# Tuning a helical minibinder against Alba

The target was Alba, a small DNA- and RNA-binding protein. Its site was a largely hydrophobic surface formed by two helices and edged by loops containing proline.

Target sequence: MSNEPKVIYVGRKPPMNYVLGIITSFAGPDAKEVIVKARGQAIKTAVDAVEIARRRFMTKLNISKISIGTEEMPPREGENRSRSISTIEITLTQQ

Starting binder, 63 residues: SDKAFILTLKIVAIVVKINKIESSGKPLTPEDKKELRKLKKEKRKLRRQFDKEAEREYKEANQ

The binder's first helix lay against target Leu20, Ile23, Ala27, Arg56 and Phe57, while its second covered target Pro14, Met16, Asn17 and Leu20. Every structure and every effect on binding described here was computed, not measured. Each candidate was made from, and compared with, the best design so far, called the parent. Substitutions always refer to the binder.

## Candidate 1

With leucine in place of Phe5, leucine in place of Val12 and lysine in place of Tyr58, predicted recognition of the target was poorer. In the parent, Phe5 rested on target Arg56 and Phe57, Val12 on target Ile23, and Tyr58 on target Pro14. The variant could not be placed reliably, and no single substitution could be blamed.

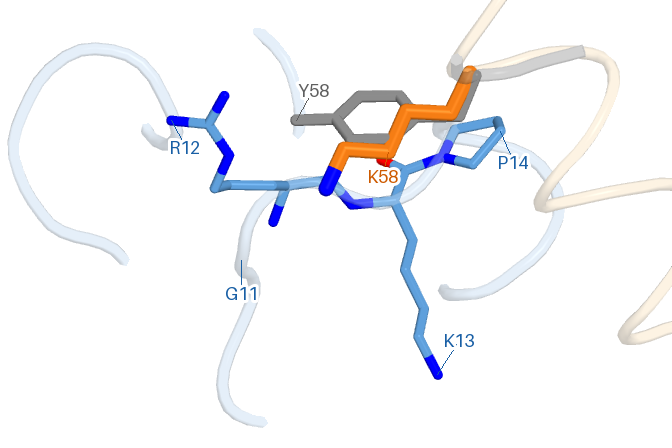
Lysine in place of Tyr58, overlaid on the parent's pose near target Arg12, Lys13 and Pro14, with the old side chain gray, the new one orange and the target's residues blue. Here and below, any dashes link polar atoms that lie close in one sampled model; the discussion ignores those that don't recur across predictions.

## Candidate 2

Isoleucine in place of Val12 gave a modelled interface that was likely worse than the parent's. Valine had nestled against target Ile23, whereas the variant had no dependable binding position. Isoleucine is only one carbon larger, which suggested little spare room here.

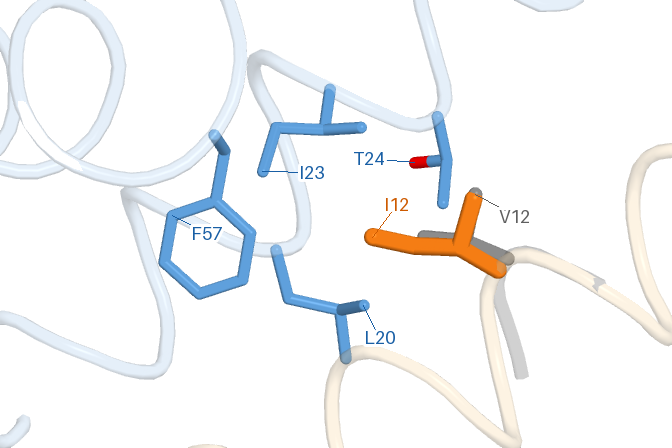
Isoleucine in place of Val12, beside target Leu20, Ile23, Thr24 and Phe57.

## Candidate 3

With phenylalanine in place of Tyr58, predicted binding was preserved. Tyrosine had leaned on target Pro14, and phenylalanine reached both Pro14 and Pro15. Aromatic faces sit well against proline rings, and the hydroxyl seemed dispensable. Without a clear gain, the parent was retained.

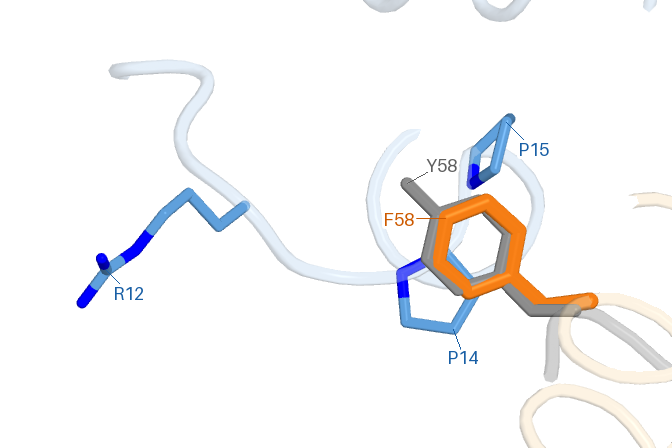
Phenylalanine in place of Tyr58 near target Arg12, Pro14 and Pro15, with the parent overlaid on the new pose.

## Candidate 4

Isoleucine in place of Leu9, leucine in place of Val15 and phenylalanine in place of Tyr58 made computed binding weaker. The original residues had, respectively, met target Phe57, grazed target Thr24 and Ala27, and covered target Pro14. The new contacts were uncertain. Since Phe58 had been tolerated alone, suspicion fell on the two substitutions in the first helix.

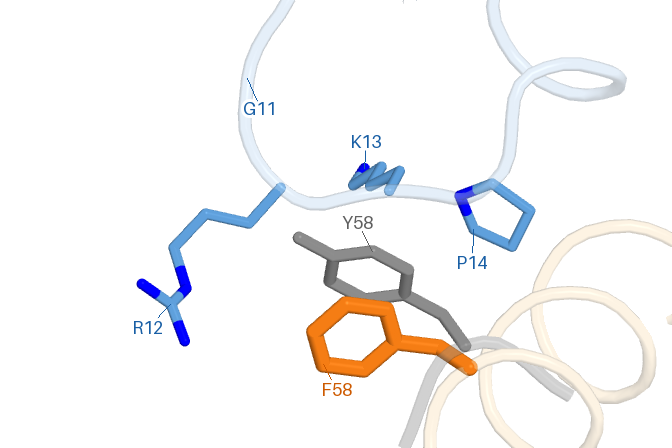
Phenylalanine in place of Tyr58, overlaid on the parent's pose near target Arg12, Lys13 and Pro14.

## Candidate 5

With glutamine in place of Val15, the binder's predicted hold on the target loosened. Valine had only brushed target Thr24 and Ala27, and no trustworthy arrangement emerged for glutamine. A longer polar side chain may have been partly buried without finding a hydrogen-bond partner.

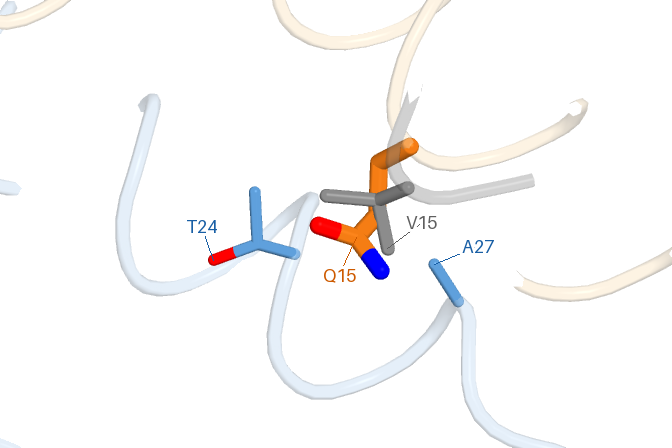
Glutamine in place of Val15, beside target Thr24 and Ala27.

## Candidate 6

In the variant with phenylalanine in place of Leu9, modelled recognition was poorer. Leucine had lain against target Phe57. Two aromatic rings can pair favorably, but this complex was too uncertain to show whether they did, or why it fared worse.

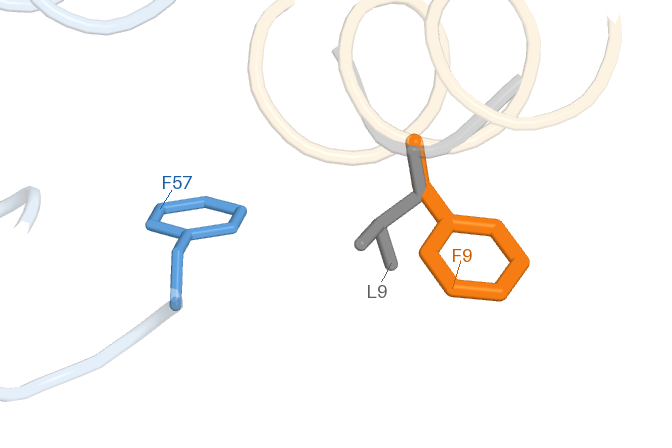
Phenylalanine in place of Leu9, overlaid on the parent's pose beside target Phe57.

## Candidate 7

Lysine in place of Thr8, phenylalanine in place of Ile11 and phenylalanine in place of Val12 produced an interface predicted to be worse than the parent's. These first-helix positions had contacted target Phe57, Leu20 and Ile23, respectively, and the variant found no convincing fit. Burying a charge, crowding the surface with two rings, or both could have been responsible.

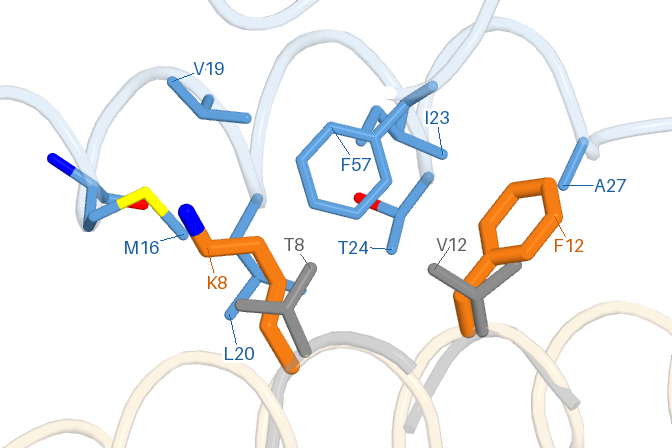
Lysine in place of Thr8 and phenylalanine in place of Val12, overlaid on the parent's pose near target Met16, Val19, Leu20, Ile23 and Phe57.

## Candidate 8

With phenylalanine in place of Val15, leucine in place of Ser23 and phenylalanine in place of Ala54, computed binding was impaired. Binder Val15 had skimmed target Thr24 and Ala27, Ser23 had just reached target Pro29, and Ala54 had sat against target Pro14. All three side chains grew, so crowding was plausible, though there was no reliable structure to confirm it.

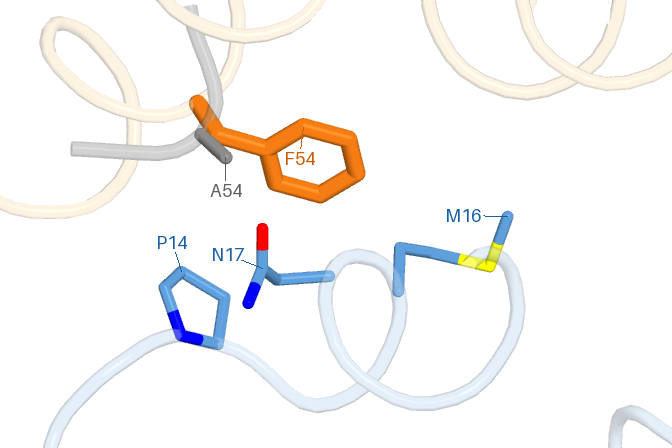
Phenylalanine in place of Ala54, beside target Pro14, Met16 and Asn17.

## Candidate 9

Phenylalanine in place of Thr8 made predicted binding weaker. Threonine had touched target Phe57, while the variant's placement was unresolved. The surrounding target surface was hydrophobic, so the ring's size or rigid shape was a likelier problem than its nonpolar character.

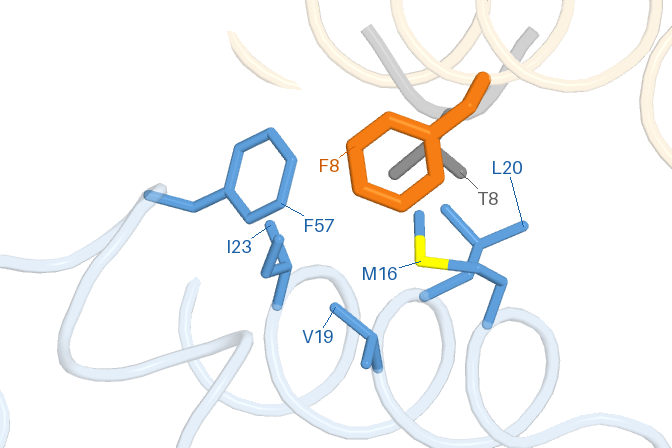
Phenylalanine in place of Thr8, among target Met16, Val19, Leu20, Ile23 and Phe57.

## Candidate 10

With glutamate in place of Tyr58, the modelled hold on the target was about unchanged. The ring that had covered target Pro14 was gone, but the variant could not be positioned with confidence. This was therefore weak evidence that the position tolerated a charge, and the parent stayed.

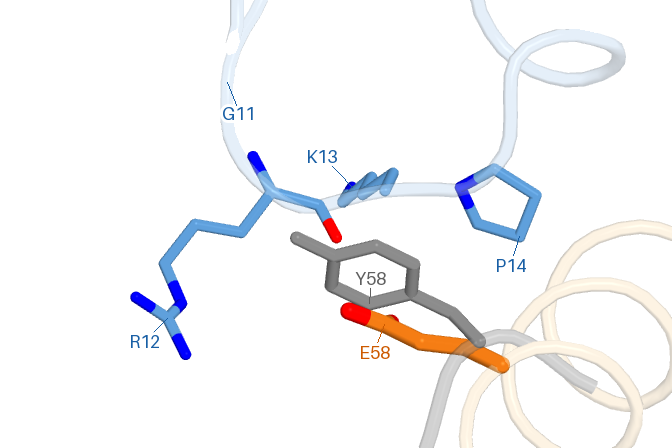
Glutamate in place of Tyr58, overlaid on the parent's pose near target Arg12, Lys13 and Pro14.

## Candidate 11

With valine in place of Ile14, lysine in place of Glu22 and histidine in place of Lys26, predicted recognition was poorer. The first two sat in the binder's first helix and the third in the following loop, none in steady contact with the target. The variant had no settled pose, and contacts did not explain the decline.

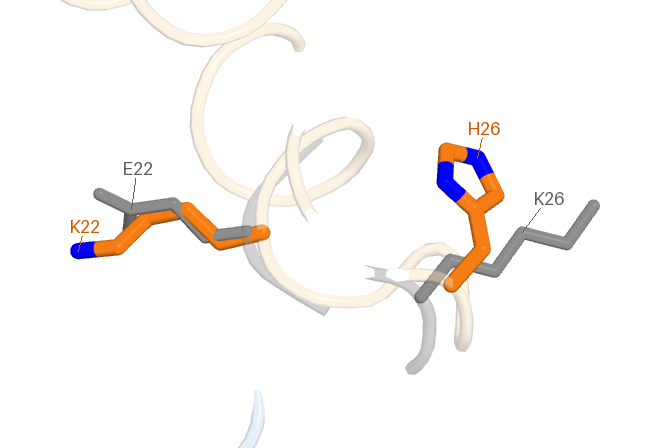
Lysine in place of Glu22 and histidine in place of Lys26, overlaid on the parent's pose, with no target residue close enough to draw.

## Candidate 12

Aspartate in place of Asn62 left the computed interface likely worse than the parent's. This residue, near the end of the second helix, had no lasting target contact, and the variant's position was uncertain. The substitution added a negative charge, but no contact accounted for the result.

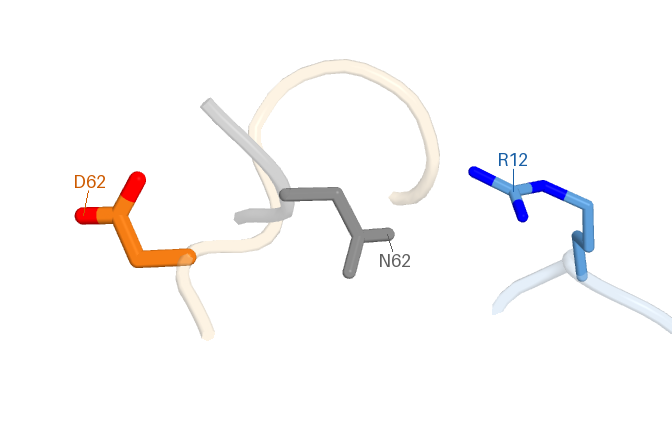
Aspartate in place of Asn62, overlaid on the parent's pose near target Arg12.

## Candidate 13

With phenylalanine in place of Leu9, aspartate in place of Ser23 and histidine in place of Arg47, binding was predicted to be preserved. Phe9 kept the contact with target Phe57, His47 kept that with target Leu20, and Asp23 met target Pro29 more fully than serine had. Binder Asp51 also gained a hydrogen bond to target Asn17.

Phe9 had been unfavorable alone, so its effect apparently depended on the accompanying substitutions. None was carried forward.

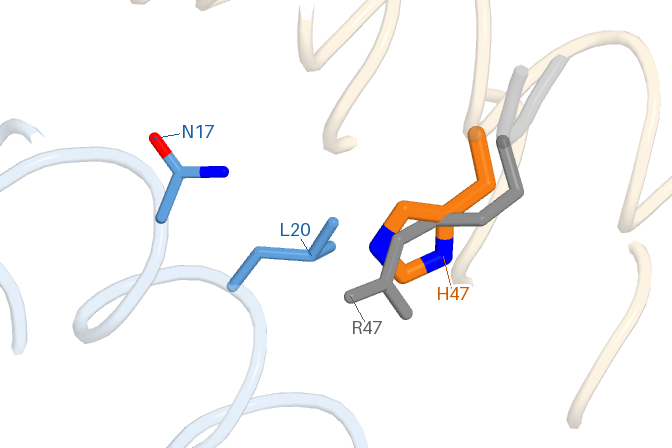
Histidine in place of Arg47, beside target Asn17 and Leu20.

## Candidate 14

Methionine in place of Phe5, tyrosine in place of Asn19 and proline in place of Glu55 made modelled binding weaker. Binder Phe5 had covered target Arg56 and Phe57, Asn19 had hydrogen-bonded to the backbone of target Ala27, and Glu55 had no regular target partner. With no credible pose, a lost ring, a lost hydrogen bond and a helix disrupted by proline all remained possible causes.

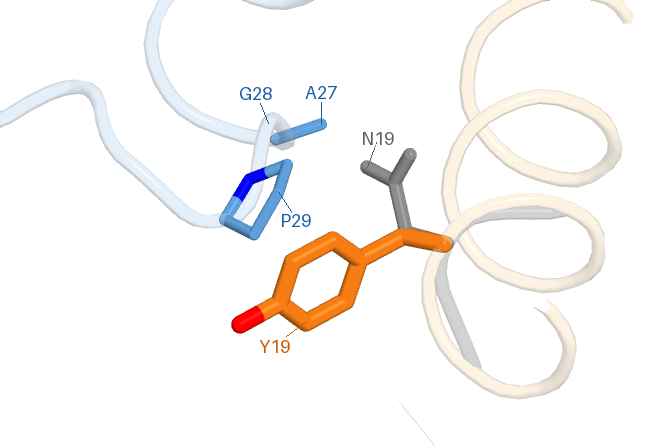
Tyrosine in place of Asn19, overlaid on the parent's pose near target Ala27, Gly28 and Pro29.

## Candidate 15

With isoleucine in place of Thr8, the predicted hold on the target tightened. Threonine had contacted only target Phe57, whereas isoleucine reached Met16, Val19 and Leu20 as well. Binder Asp51 gained a hydrogen bond to target Asn17, although that bond had also appeared in candidate 13 without an overall gain.

Isoleucine branches near the backbone as threonine does, but has an ethyl group where threonine has a hydroxyl. It probably filled a hydrophobic hollow that could not accommodate phenylalanine. This candidate became the parent.

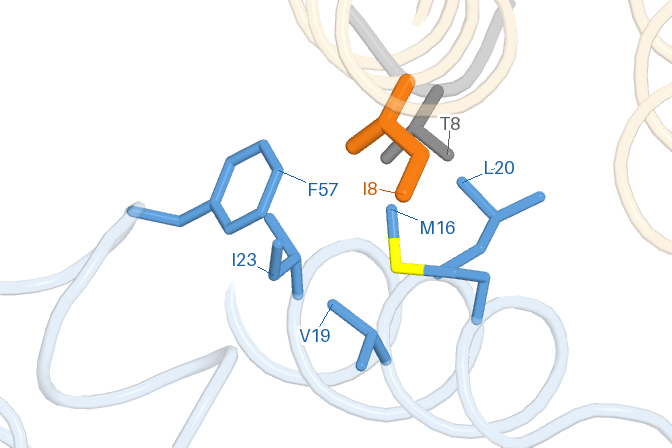
Isoleucine in place of Thr8, among target Met16, Val19, Leu20, Ile23 and Phe57.

## Candidate 16

In the variant with glutamate in place of Ala54, computed recognition was far poorer. Alanine's methyl group had rested on target Pro14, and the variant had no reliable fit. The second helix probably approached too closely here for a long, charged side chain. The parent kept its alanine.

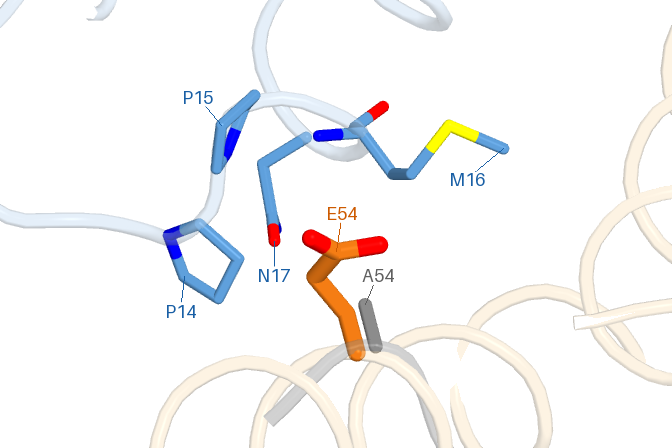
Glutamate in place of Ala54, overlaid on the parent's pose near target Pro14, Pro15, Met16 and Asn17.

## Candidate 17

Histidine in place of Tyr58 gave an interface predicted to be far better than the parent's. In this parent, tyrosine already touched target Pro14 and Pro15, and histidine kept both partners. A smaller polar ring may have suited this edge of the site, but the contacts did not explain so large a gain. The candidate, carrying Ile8 and His58, became the parent.

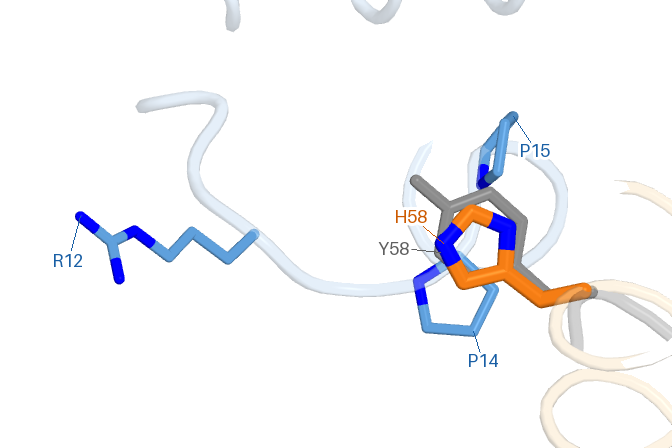
Histidine in place of Tyr58, beside target Arg12, Pro14 and Pro15.

## Candidate 18

With alanine in place of Val16, arginine in place of Lys20 and alanine in place of Glu53, modelled binding improved. Binder Val16 had lightly touched target Ala27, but none of the new residues contacted the target consistently. Alanine favors helices, so an indirect effect on the fold was possible, though no substitution could be credited individually. All three passed into the parent.

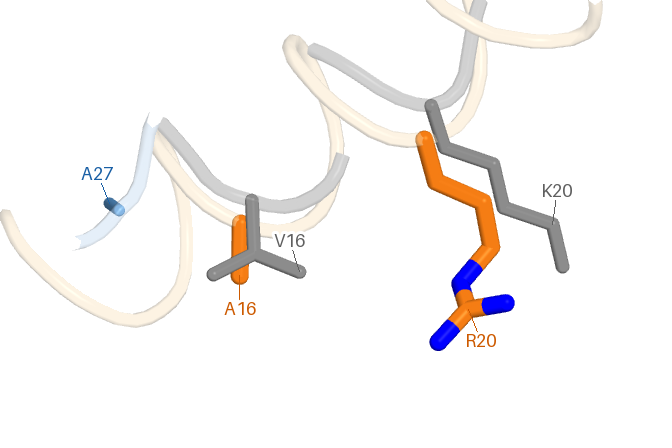
Alanine in place of Val16 and arginine in place of Lys20, near target Ala27.

## Candidate 19

Glutamine in place of Phe5 made predicted binding much weaker. Phenylalanine had contacted target Arg56 and Phe57, whereas glutamine retained only Phe57. Binder Ile8 also lost its contact with target Met16, suggesting that the ring had helped seat the neighboring turn of the helix. The substitution was not kept.

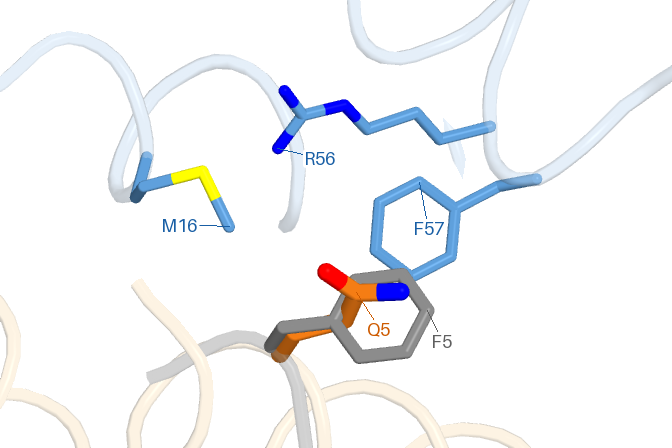
Glutamine in place of Phe5, near target Met16, Arg56 and Phe57.

## The resulting design and the target's preferences

Candidate 18 was the best design overall, with predicted binding far better than the starting binder's. Its new residues were Ile8, Ala16, Arg20, Ala53 and His58.

Final sequence: SDKAFILILKIVAIVAKINRIESSGKPLTPEDKKELRKLKKEKRKLRRQFDKAAEREHKEANQ

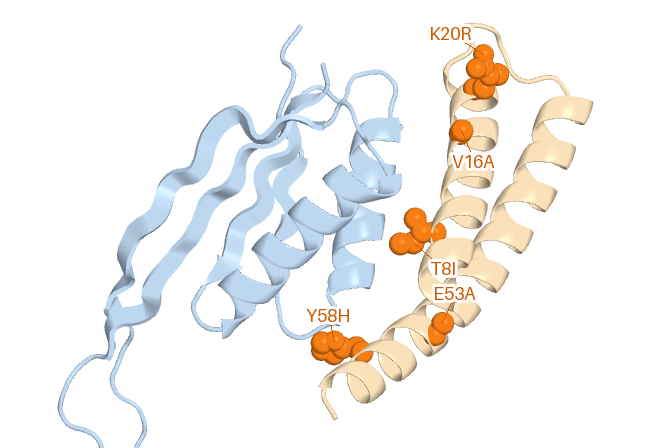
The whole final complex, with the target pale blue, the binder pale orange and side chains that differ from the start as orange spheres.

The predictions favored a closely fitted hydrophobic face on the binder's first helix. This meant an aromatic ring at position 5 against target Arg56 and Phe57, and isoleucine at position 8 among target Met16, Val19, Leu20 and Phe57. The aliphatic Leu9, Ile11 and Val12 completed that face, meeting target Phe57, Leu20 and Ile23, respectively.

On the second helix, they favored a small residue at position 54 and histidine at position 58, beside the target's prolines. Binder Phe50 spanned target Met16, Asn17 and Leu20, though it was never varied, and Arg47 also lay against target Leu20. Polar links bordered this core: a salt bridge from binder Asp2 to target Arg56, and hydrogen bonds from Asn19 to the backbone of target Ala27 and from Asp51 to target Asn17.

As single substitutions, the predictions disfavored phenylalanine at binder position 8 or 9, even a little extra bulk at 12, glutamine at 15 and aspartate at 62. They argued most strongly against glutamine at 5 and glutamate at 54.